# Fitting a helical minibinder to a DUF3795 protein

The surface this minibinder covers is a patch of helices and loops on a DUF3795 domain-containing protein from Thermotogae. Aromatic and aliphatic side chains lie there alongside asparagines, lysines and glutamates.

Target sequence: MRAYCGIDCFRCPVYIATVNNDDKLREETAKKWSKEINLEITAKDLVCYGCKSSQTWKMCRDCPFVKCCKGKGLDNCGECDSYPCAEINKFLKNLPEESAFLDQVHKQRFPD

Starting binder, 63 residues: PSEREIIAELLKELIELAEEVGDPSLAHYAVHYVLFKPKEDDYIIEELREFVRELKEKKKKLQ

The two are predicted to dock like this:
């Protein structure tokens, strides 16, 4: 549902196409994303059950937030007492919805 | 070139640099910026250029 880094999987077309087995959306997403990130992406590349699963899109396989959160036993970066760290700040700088979600998680976990 | 074309070229360069230096973090961040950011946000180009500069510096230290 929410990734370790705050991205909402229910808004991700790769996740939606994977859990719904929607080949049309997978093909449309492959065309759109190939242009946006200048890579050859085919529909068969776009499989993701969320970053908490064992099957993610290949661009996510080396995600530092997945490795860090799993090593600390956290459900997302907002649960970390050091949030927001230097790395998550680099990631969230231009992602305001994801930042707001993790900020709220952190405030609930560590109320002051 | 359009802003979308500039962004696409910077992402390609970032991905290639990340592979060369063995550090995928900044390319990972940049790809997710572009895929999930609000579309009318022009300051992302300068952020991508900063990531490119950071990886180029890391590449120079490997040489």
């Amino acid at each position: 549902m929410r990734a370790y880094c705050g991205i909402d999987c229910f808004r991700c077309p790769v996740y939606i196409a994977t859990v719904n087995n929607d080949d049309k959306l997978r093909e449309e997403t492959a065309k759109k994303w190939s242009k946006e990130i200048n890579l050859e992406i085919t529909a068969k590349d776009l499989v993701c059950y969320g970053c908490k699963s064992s099957q993610t899109w290949k661009m996510c396989r080396d995600c530092p937030f997945v490795k860090c959160c799993k090593g600390k036993g956290l459900d997302n970066c907002g649960e970390c007492d050091s949030y927001p760290c230097a790395e998550i700040n680099k990631f969230l700088k231009n992602l305001p919805e994801e930042s707001a979600f993790l900020d709220q998680v952190h405030k609930q976990r560590f109320p002051d | 070139p359009s802003e979308r074309e500039i962004i696409a070229e910077l992402l390609k360069e970032l991905i290639e640099l990340a592979e060369e230096v063995g550090d995928p973090s900044l390319a990972h961040y940049a790809v997710h910026y572009v895929l999930f950011k609000p579309k009318e946000d022009d300051y992302i180009i300068e952020e991508l250029r900063e990531f490119v500069r950071e990886l180029k510096e890391k590449k120079k230290k490997l040489q």

The binder's first helix lies against target I37, N38 and L39, its second spans the surface from W33 to F91, and its third reaches K90, K93 and N94. All structures and effects on binding described here come from computation, not measurement. Each round mutates the running best, initially the starting binder, and is compared with it.

## Round 1: Y43L

Q: What happens when Y43 in the binder's helix 3 becomes leucine?

A: Predicted binding is essentially unchanged. Tyrosine rests against target N94 and hydrogen-bonds to it, whereas leucine only grazes it. Binder Y33 also leaves N94 as K37 moves in. The hydrogen bond appears dispensable, and the starting design stays.

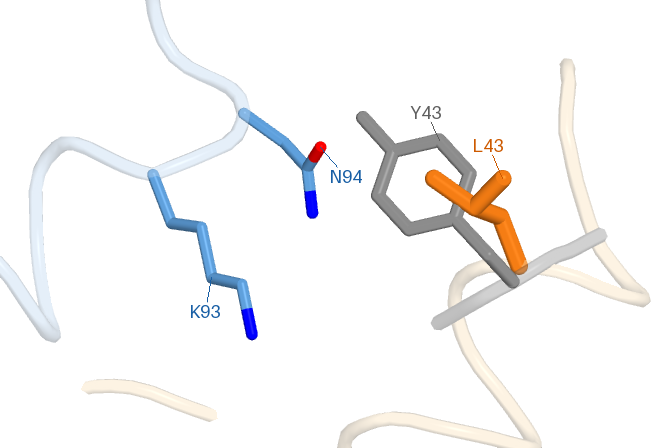
Y43L near target K93 and N94, with the old side chain gray, the new one orange and target residues blue. Only one of the repeated predictions is pictured each time, with dashes for its possible hydrogen bonds; the text follows the consensus of the predictions, so the two can differ.

## Round 2: K12R/P38T

Q: What comes of pairing K12R in helix 1 with P38T in a loop?

A: Predicted binding holds steady, so neither is kept. Arginine leans on target N38 as lysine does, and threonine, like proline, only brushes target N94 and P96.

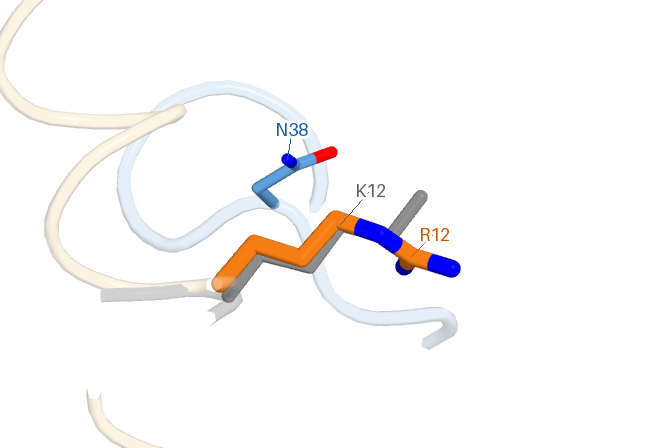
K12R beside target N38.

## Round 3: V52I

Q: Does adding a carbon to helix 3 with V52I matter?

A: It leaves predicted binding about the same. Neither side chain has a lasting contact with the target, and valine stays.

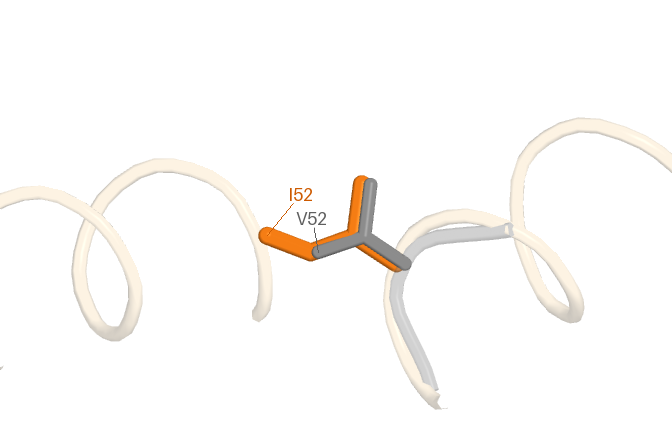
V52I, with no target residue near enough to draw.

## Round 4: V31M

Q: How does the longer, flexible side chain of V31M fare in helix 2?

A: There is no real change in predicted binding. Methionine keeps valine's contact with target I37 and reaches M59. Meanwhile binder Y33 gains a hydrogen bond to the target F91 backbone, and binder F36 loses target I7. The mutation is set aside.

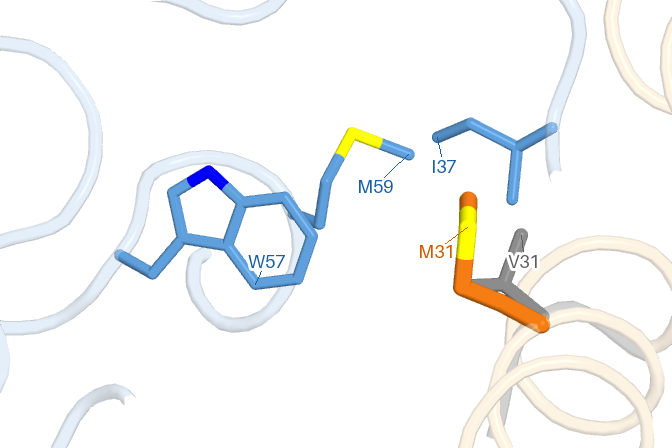
V31M with target I37, W57 and M59.

## Round 5: I15R

Q: What does a positive charge in helix 1, from I15R, do?

A: Predicted binding improves, and I15R joins the running best. Isoleucine simply lies against target L39. Arginine preserves that contact and hydrogen-bonds to the backbone of target I37 and N38. Its nonpolar stem and donor-rich tip probably suit a spot where a leucine adjoins accessible carbonyls.

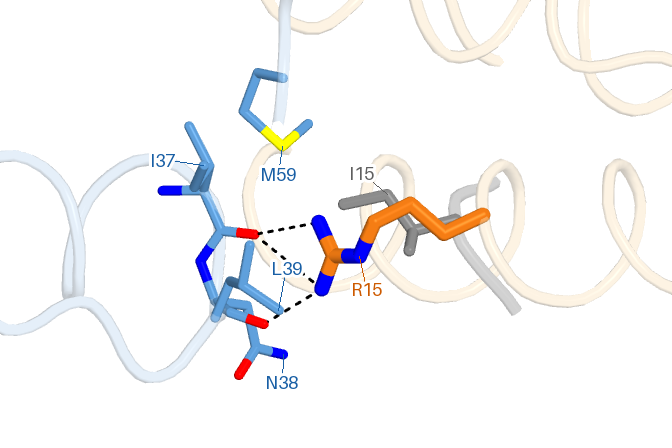
I15R among target I37, N38, L39 and M59.

## Round 6: E54A

Q: And if E54A removes a negative charge from helix 3?

A: Predicted binding stays level. Alanine gives up glutamate's salt bridge with target K90, perhaps cheaply because water competes for such charges. The running best retains E54.

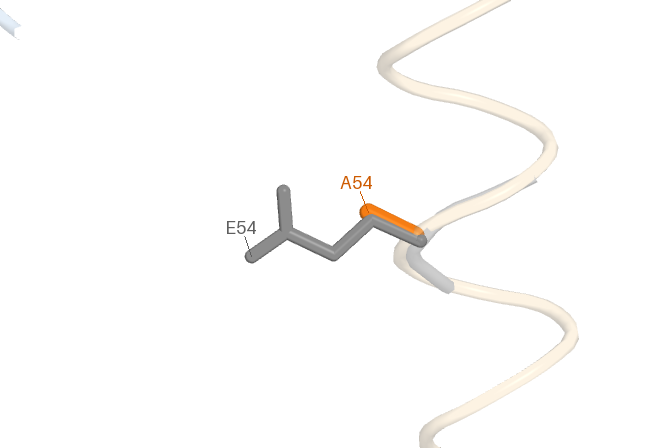
E54A, with the old binder laid onto the new pose and no target residue within drawing range.

## Round 7: L26Y/F36E

Q: How does helix 2 respond to L26Y and F36E together?

A: Predicted binding is greatly reduced, and both are discarded. Beforehand, L26 skims target K90 while F36 sits against target I7 and C12. The variant cannot be placed reliably, so its contacts are unknown. Putting a charge into a nonpolar site is a plausible cause, but L26Y may contribute.

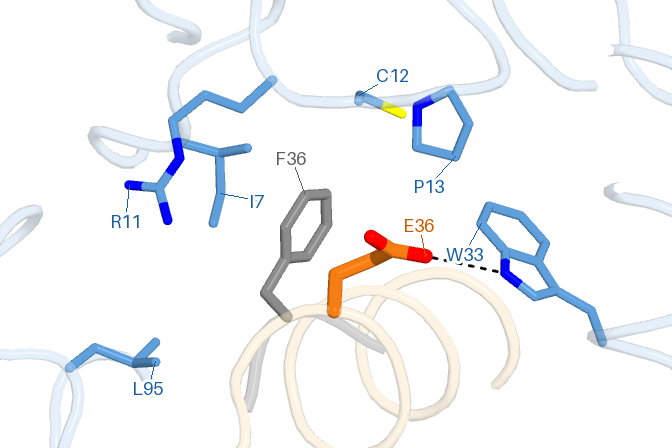
F36E with target I7, R11, C12, P13, W33 and L95.

## Round 8: V31F

Q: What about an aromatic ring in helix 2, through V31F?

A: Predicted binding hardly moves. Valine now touches target I37 and M59, and phenylalanine adds W57. Binder F36 gains target R11 and binder Y43 bonds to N94, but binder L35 loses I37. The rearrangement brings no clear advantage, so V31 remains.

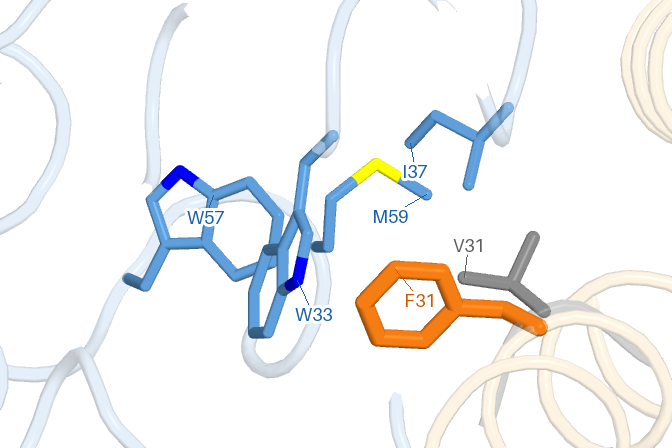
V31F amid target W33, I37, W57 and M59.

## Round 9: E50Q

Q: Does exchanging an acid for an amide with E50Q have an effect?

A: Predicted binding is much the same. Neither residue engages the target consistently from this helix 3 position, and glutamate is retained.

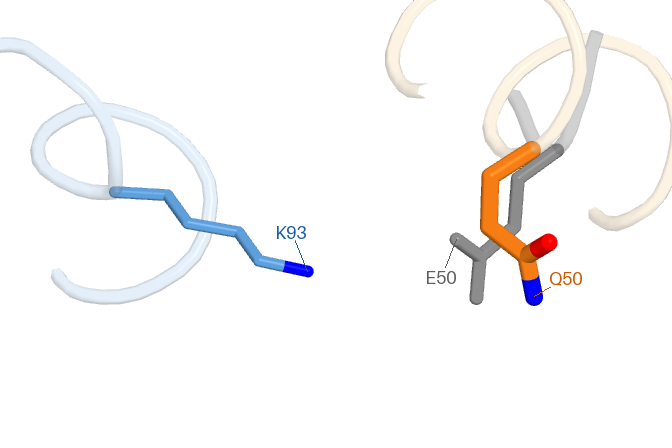
E50Q near target K93.

## Round 10: I7V

Q: What follows from shortening a side chain in the binder's helix 1 with I7V?

A: The mutation is neutral for predicted binding and is not kept. A glancing contact with target E36 disappears, while binder H32 exchanges the target's own I7 for C60.

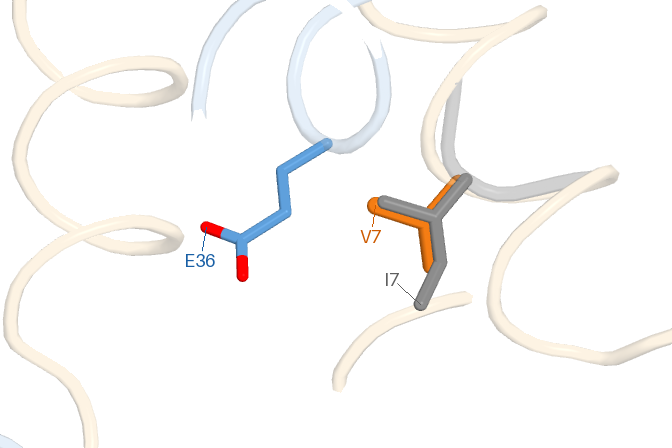
Binder I7V near target E36.

## Round 11: V31A

Q: What if V31A trims this helix 2 side chain to a methyl group?

A: Predicted binding is about unchanged, and valine stays. Its contacts with target I37 and M59 fade with alanine, while binder A8 settles against target N38 and forms a backbone hydrogen bond. With alanine, methionine and phenylalanine all tolerated, size seems to matter little here.

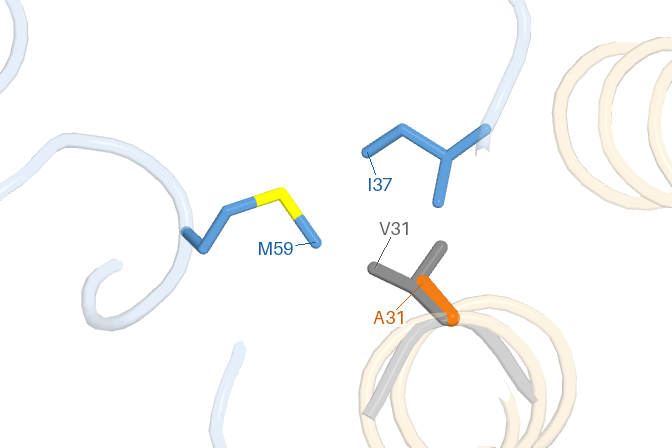
V31A facing target I37 and M59.

## Round 12: R15E

Q: What does reversing a charge in helix 1 with R15E do?

A: It sharply reduces predicted binding, so R15 stays. Arginine bonds to the backbone of target I37 and N38 and touches L39, but the glutamate variant has no dependable modelled arrangement. A carboxylate cannot donate those bonds and may repel the carbonyls, which could explain why even the original isoleucine does better.

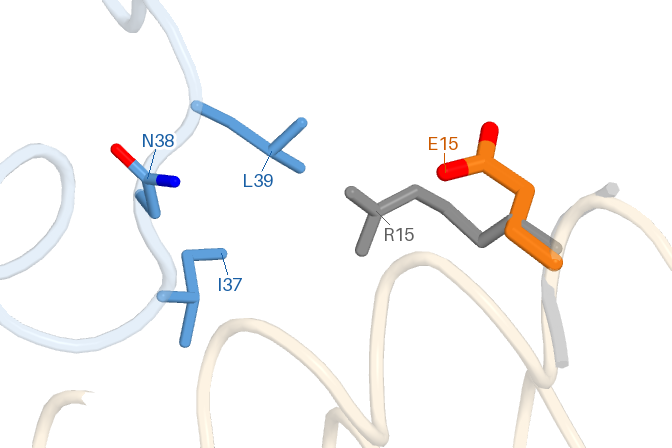
R15E by target I37, N38 and L39.

## Round 13: E47L

Q: How does a nonpolar residue in helix 3, from E47L, compare?

A: No appreciable shift in predicted binding results, and E47 remains. Glutamate lies along target K93 in a salt bridge, while leucine scarcely reaches it. Binder Y33 gains hydrogen bonds to the target K93 and N94 backbone, and binder K37 nears the like-charged target K32. These effects may offset one another.

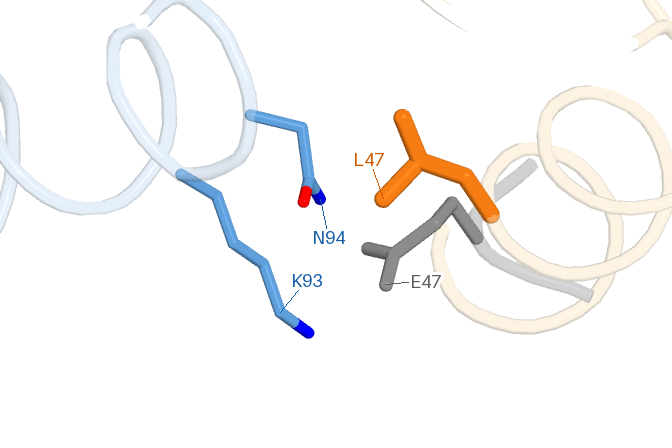
E47L alongside target K93 and N94.

## Round 14: P24A/E50Q

Q: What happens when P24A in helix 2 accompanies E50Q in helix 3?

A: Predicted binding is comparable, and neither carries forward. Alanine loses proline's faint touch on target D62, and position 50 still lacks a stable partner. Binder A8 gains a backbone hydrogen bond to target N38 without evident benefit.

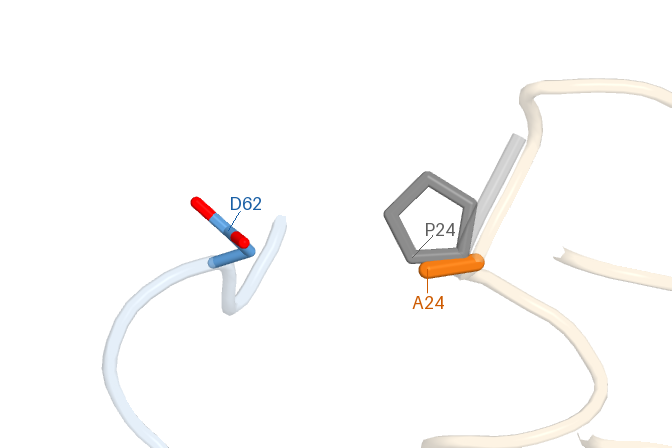
P24A near target D62.

## Round 15: L11K

Q: What is the effect of L11K, which exchanges leucine for lysine in helix 1?

A: Predicted binding falls steeply, and the mutation is dropped. Leucine nestles against target I37, whereas the lysine variant yields no trustworthy placement. The likely cost is stripping water from a charged group beside a nonpolar side chain.

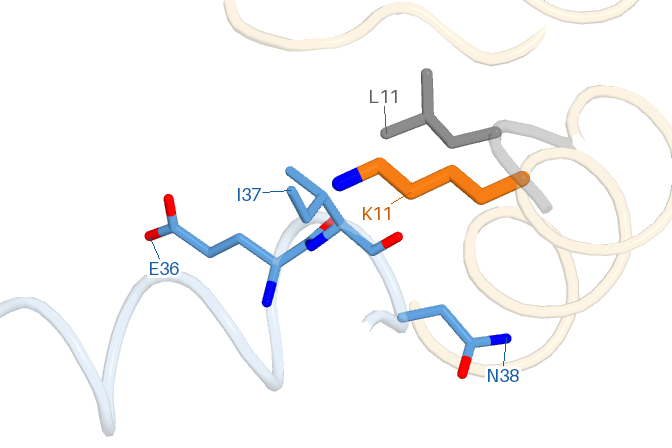
L11K laid onto the earlier design's pose, with target E36, I37 and N38.

## Round 16: Y33N

Q: What comes of trading a ring for a small amide in helix 2 with Y33N?

A: Predicted binding is improved, making this the running best. Tyrosine touches target N94 and L95 and hydrogen-bonds to N94. Asparagine does likewise and adds bonds to the backbone of F91 and N94, suggesting that a short amide fits this stretch of main chain. Elsewhere, binder F36 gains target W33 and binder H28 loses P64.

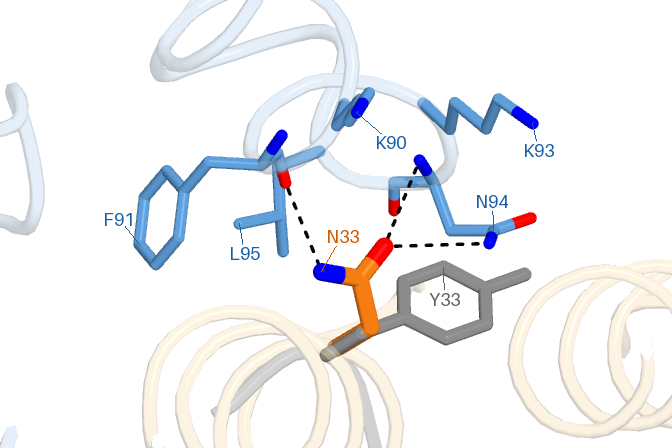
Y33N with target K90, F91, K93, N94 and L95.

## Round 17: F36L

Q: How does F36L, one hydrophobic residue for another in helix 2, turn out?

A: The reduction in predicted binding is large, so F36 stays. Phenylalanine spans target I7, C12 and W33, but leucine misses C12. Binder Y29 also loses its packing with target E87, H32 its contact with I7, and N33 its bond to the N94 backbone, although binder K37 gains L95. The broad ring may help seat the whole helix.

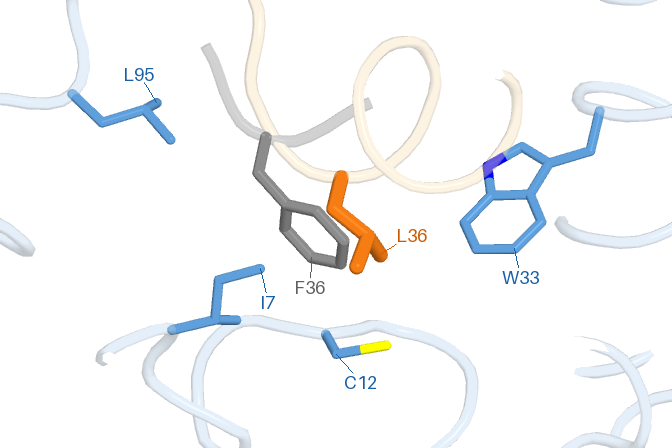
F36L among target I7, C12, W33 and L95.

## Round 18: H32M

Q: What does methionine do in place of H32 in helix 2?

A: It improves predicted binding, and H32M is carried forward. Histidine meets target I7 and F91, methionine keeps only F91, and binder K12 loses target N38. These contacts do not explain the gain, though a less polar side chain may be easier to bury here.

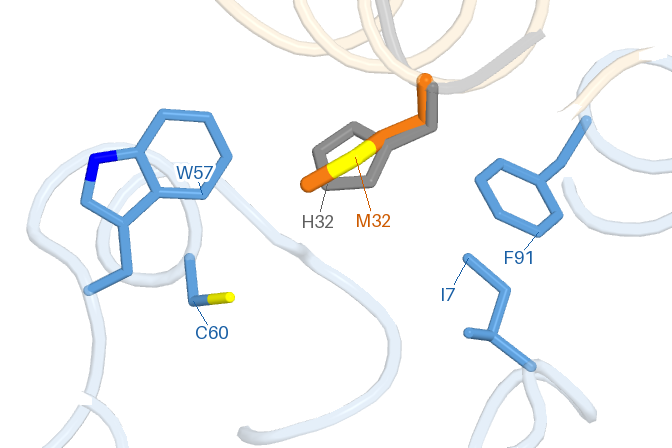
H32M with target I7, W57, C60 and F91.

## Round 19: L11M/K37S

Q: What results from combining L11M in helix 1 with K37S in the loop after helix 2?

A: Predicted binding is greatly improved, and both are kept. Methionine maintains leucine's contact with target I37. Where lysine only skirts target N94 and L95, serine sits against N94 and hydrogen-bonds to its backbone. Binder M32 now reaches target I7 and binder V34 meets E36 and I37, while binder N33 lets go of N94. The interface seems to resettle, and neither mutation can be credited alone.

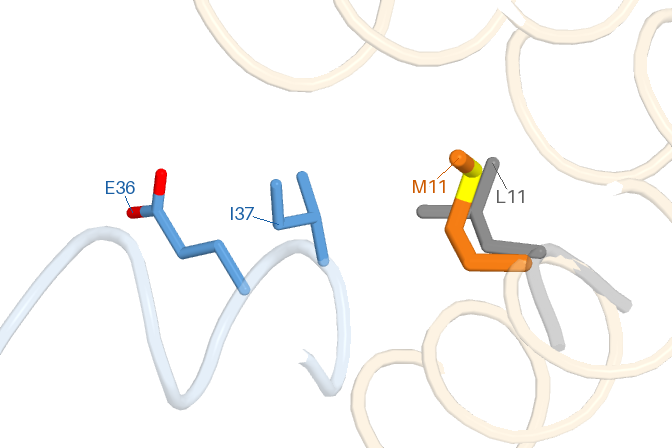
L11M next to target E36 and I37.

## What this target wants from a binder

The best design overall carries L11M/I15R/H32M/Y33N/K37S, and its predicted binding is far better than the starting binder's, with a confidently modelled interface.

Final sequence: PSEREIIAELMKELRELAEEVGDPSLAHYAVMNVLFSPKEDDYIIEELREFVRELKEKKKKLQ

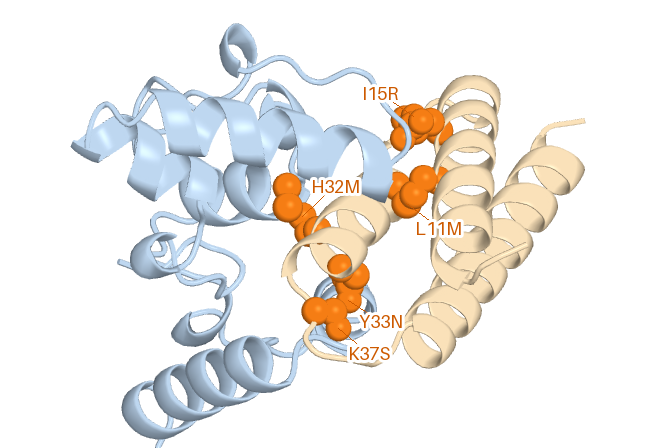
The final complex, with the target pale blue, the binder pale orange and side chains that differ from the start as orange spheres.

The predictions favor a largely nonpolar face on binder helix 2: phenylalanine at 36 against target I7, C12 and W33, and methionine at 32 against I7, W57 and F91. Binder H28, Y29, V34 and L35 also line the interface, though no mutation tests them. In helix 1, position 11 suits leucine or methionine beside target I37.

Around this core, the predictions favor hydrogen-bond donors that reach the target's backbone: arginine at 15 for I37 and N38, and asparagine at 33 for F91. Serine at 37 bonds similarly to N94, but is tested only together with L11M.

Binder position 31 accepts nonpolar side chains of varied size, and removing the polar contact at 43, 47 or 54 individually costs little predicted binding. The predictions argue against lysine at 11, glutamate at 15, leucine at 36 and the L26Y/F36E pair.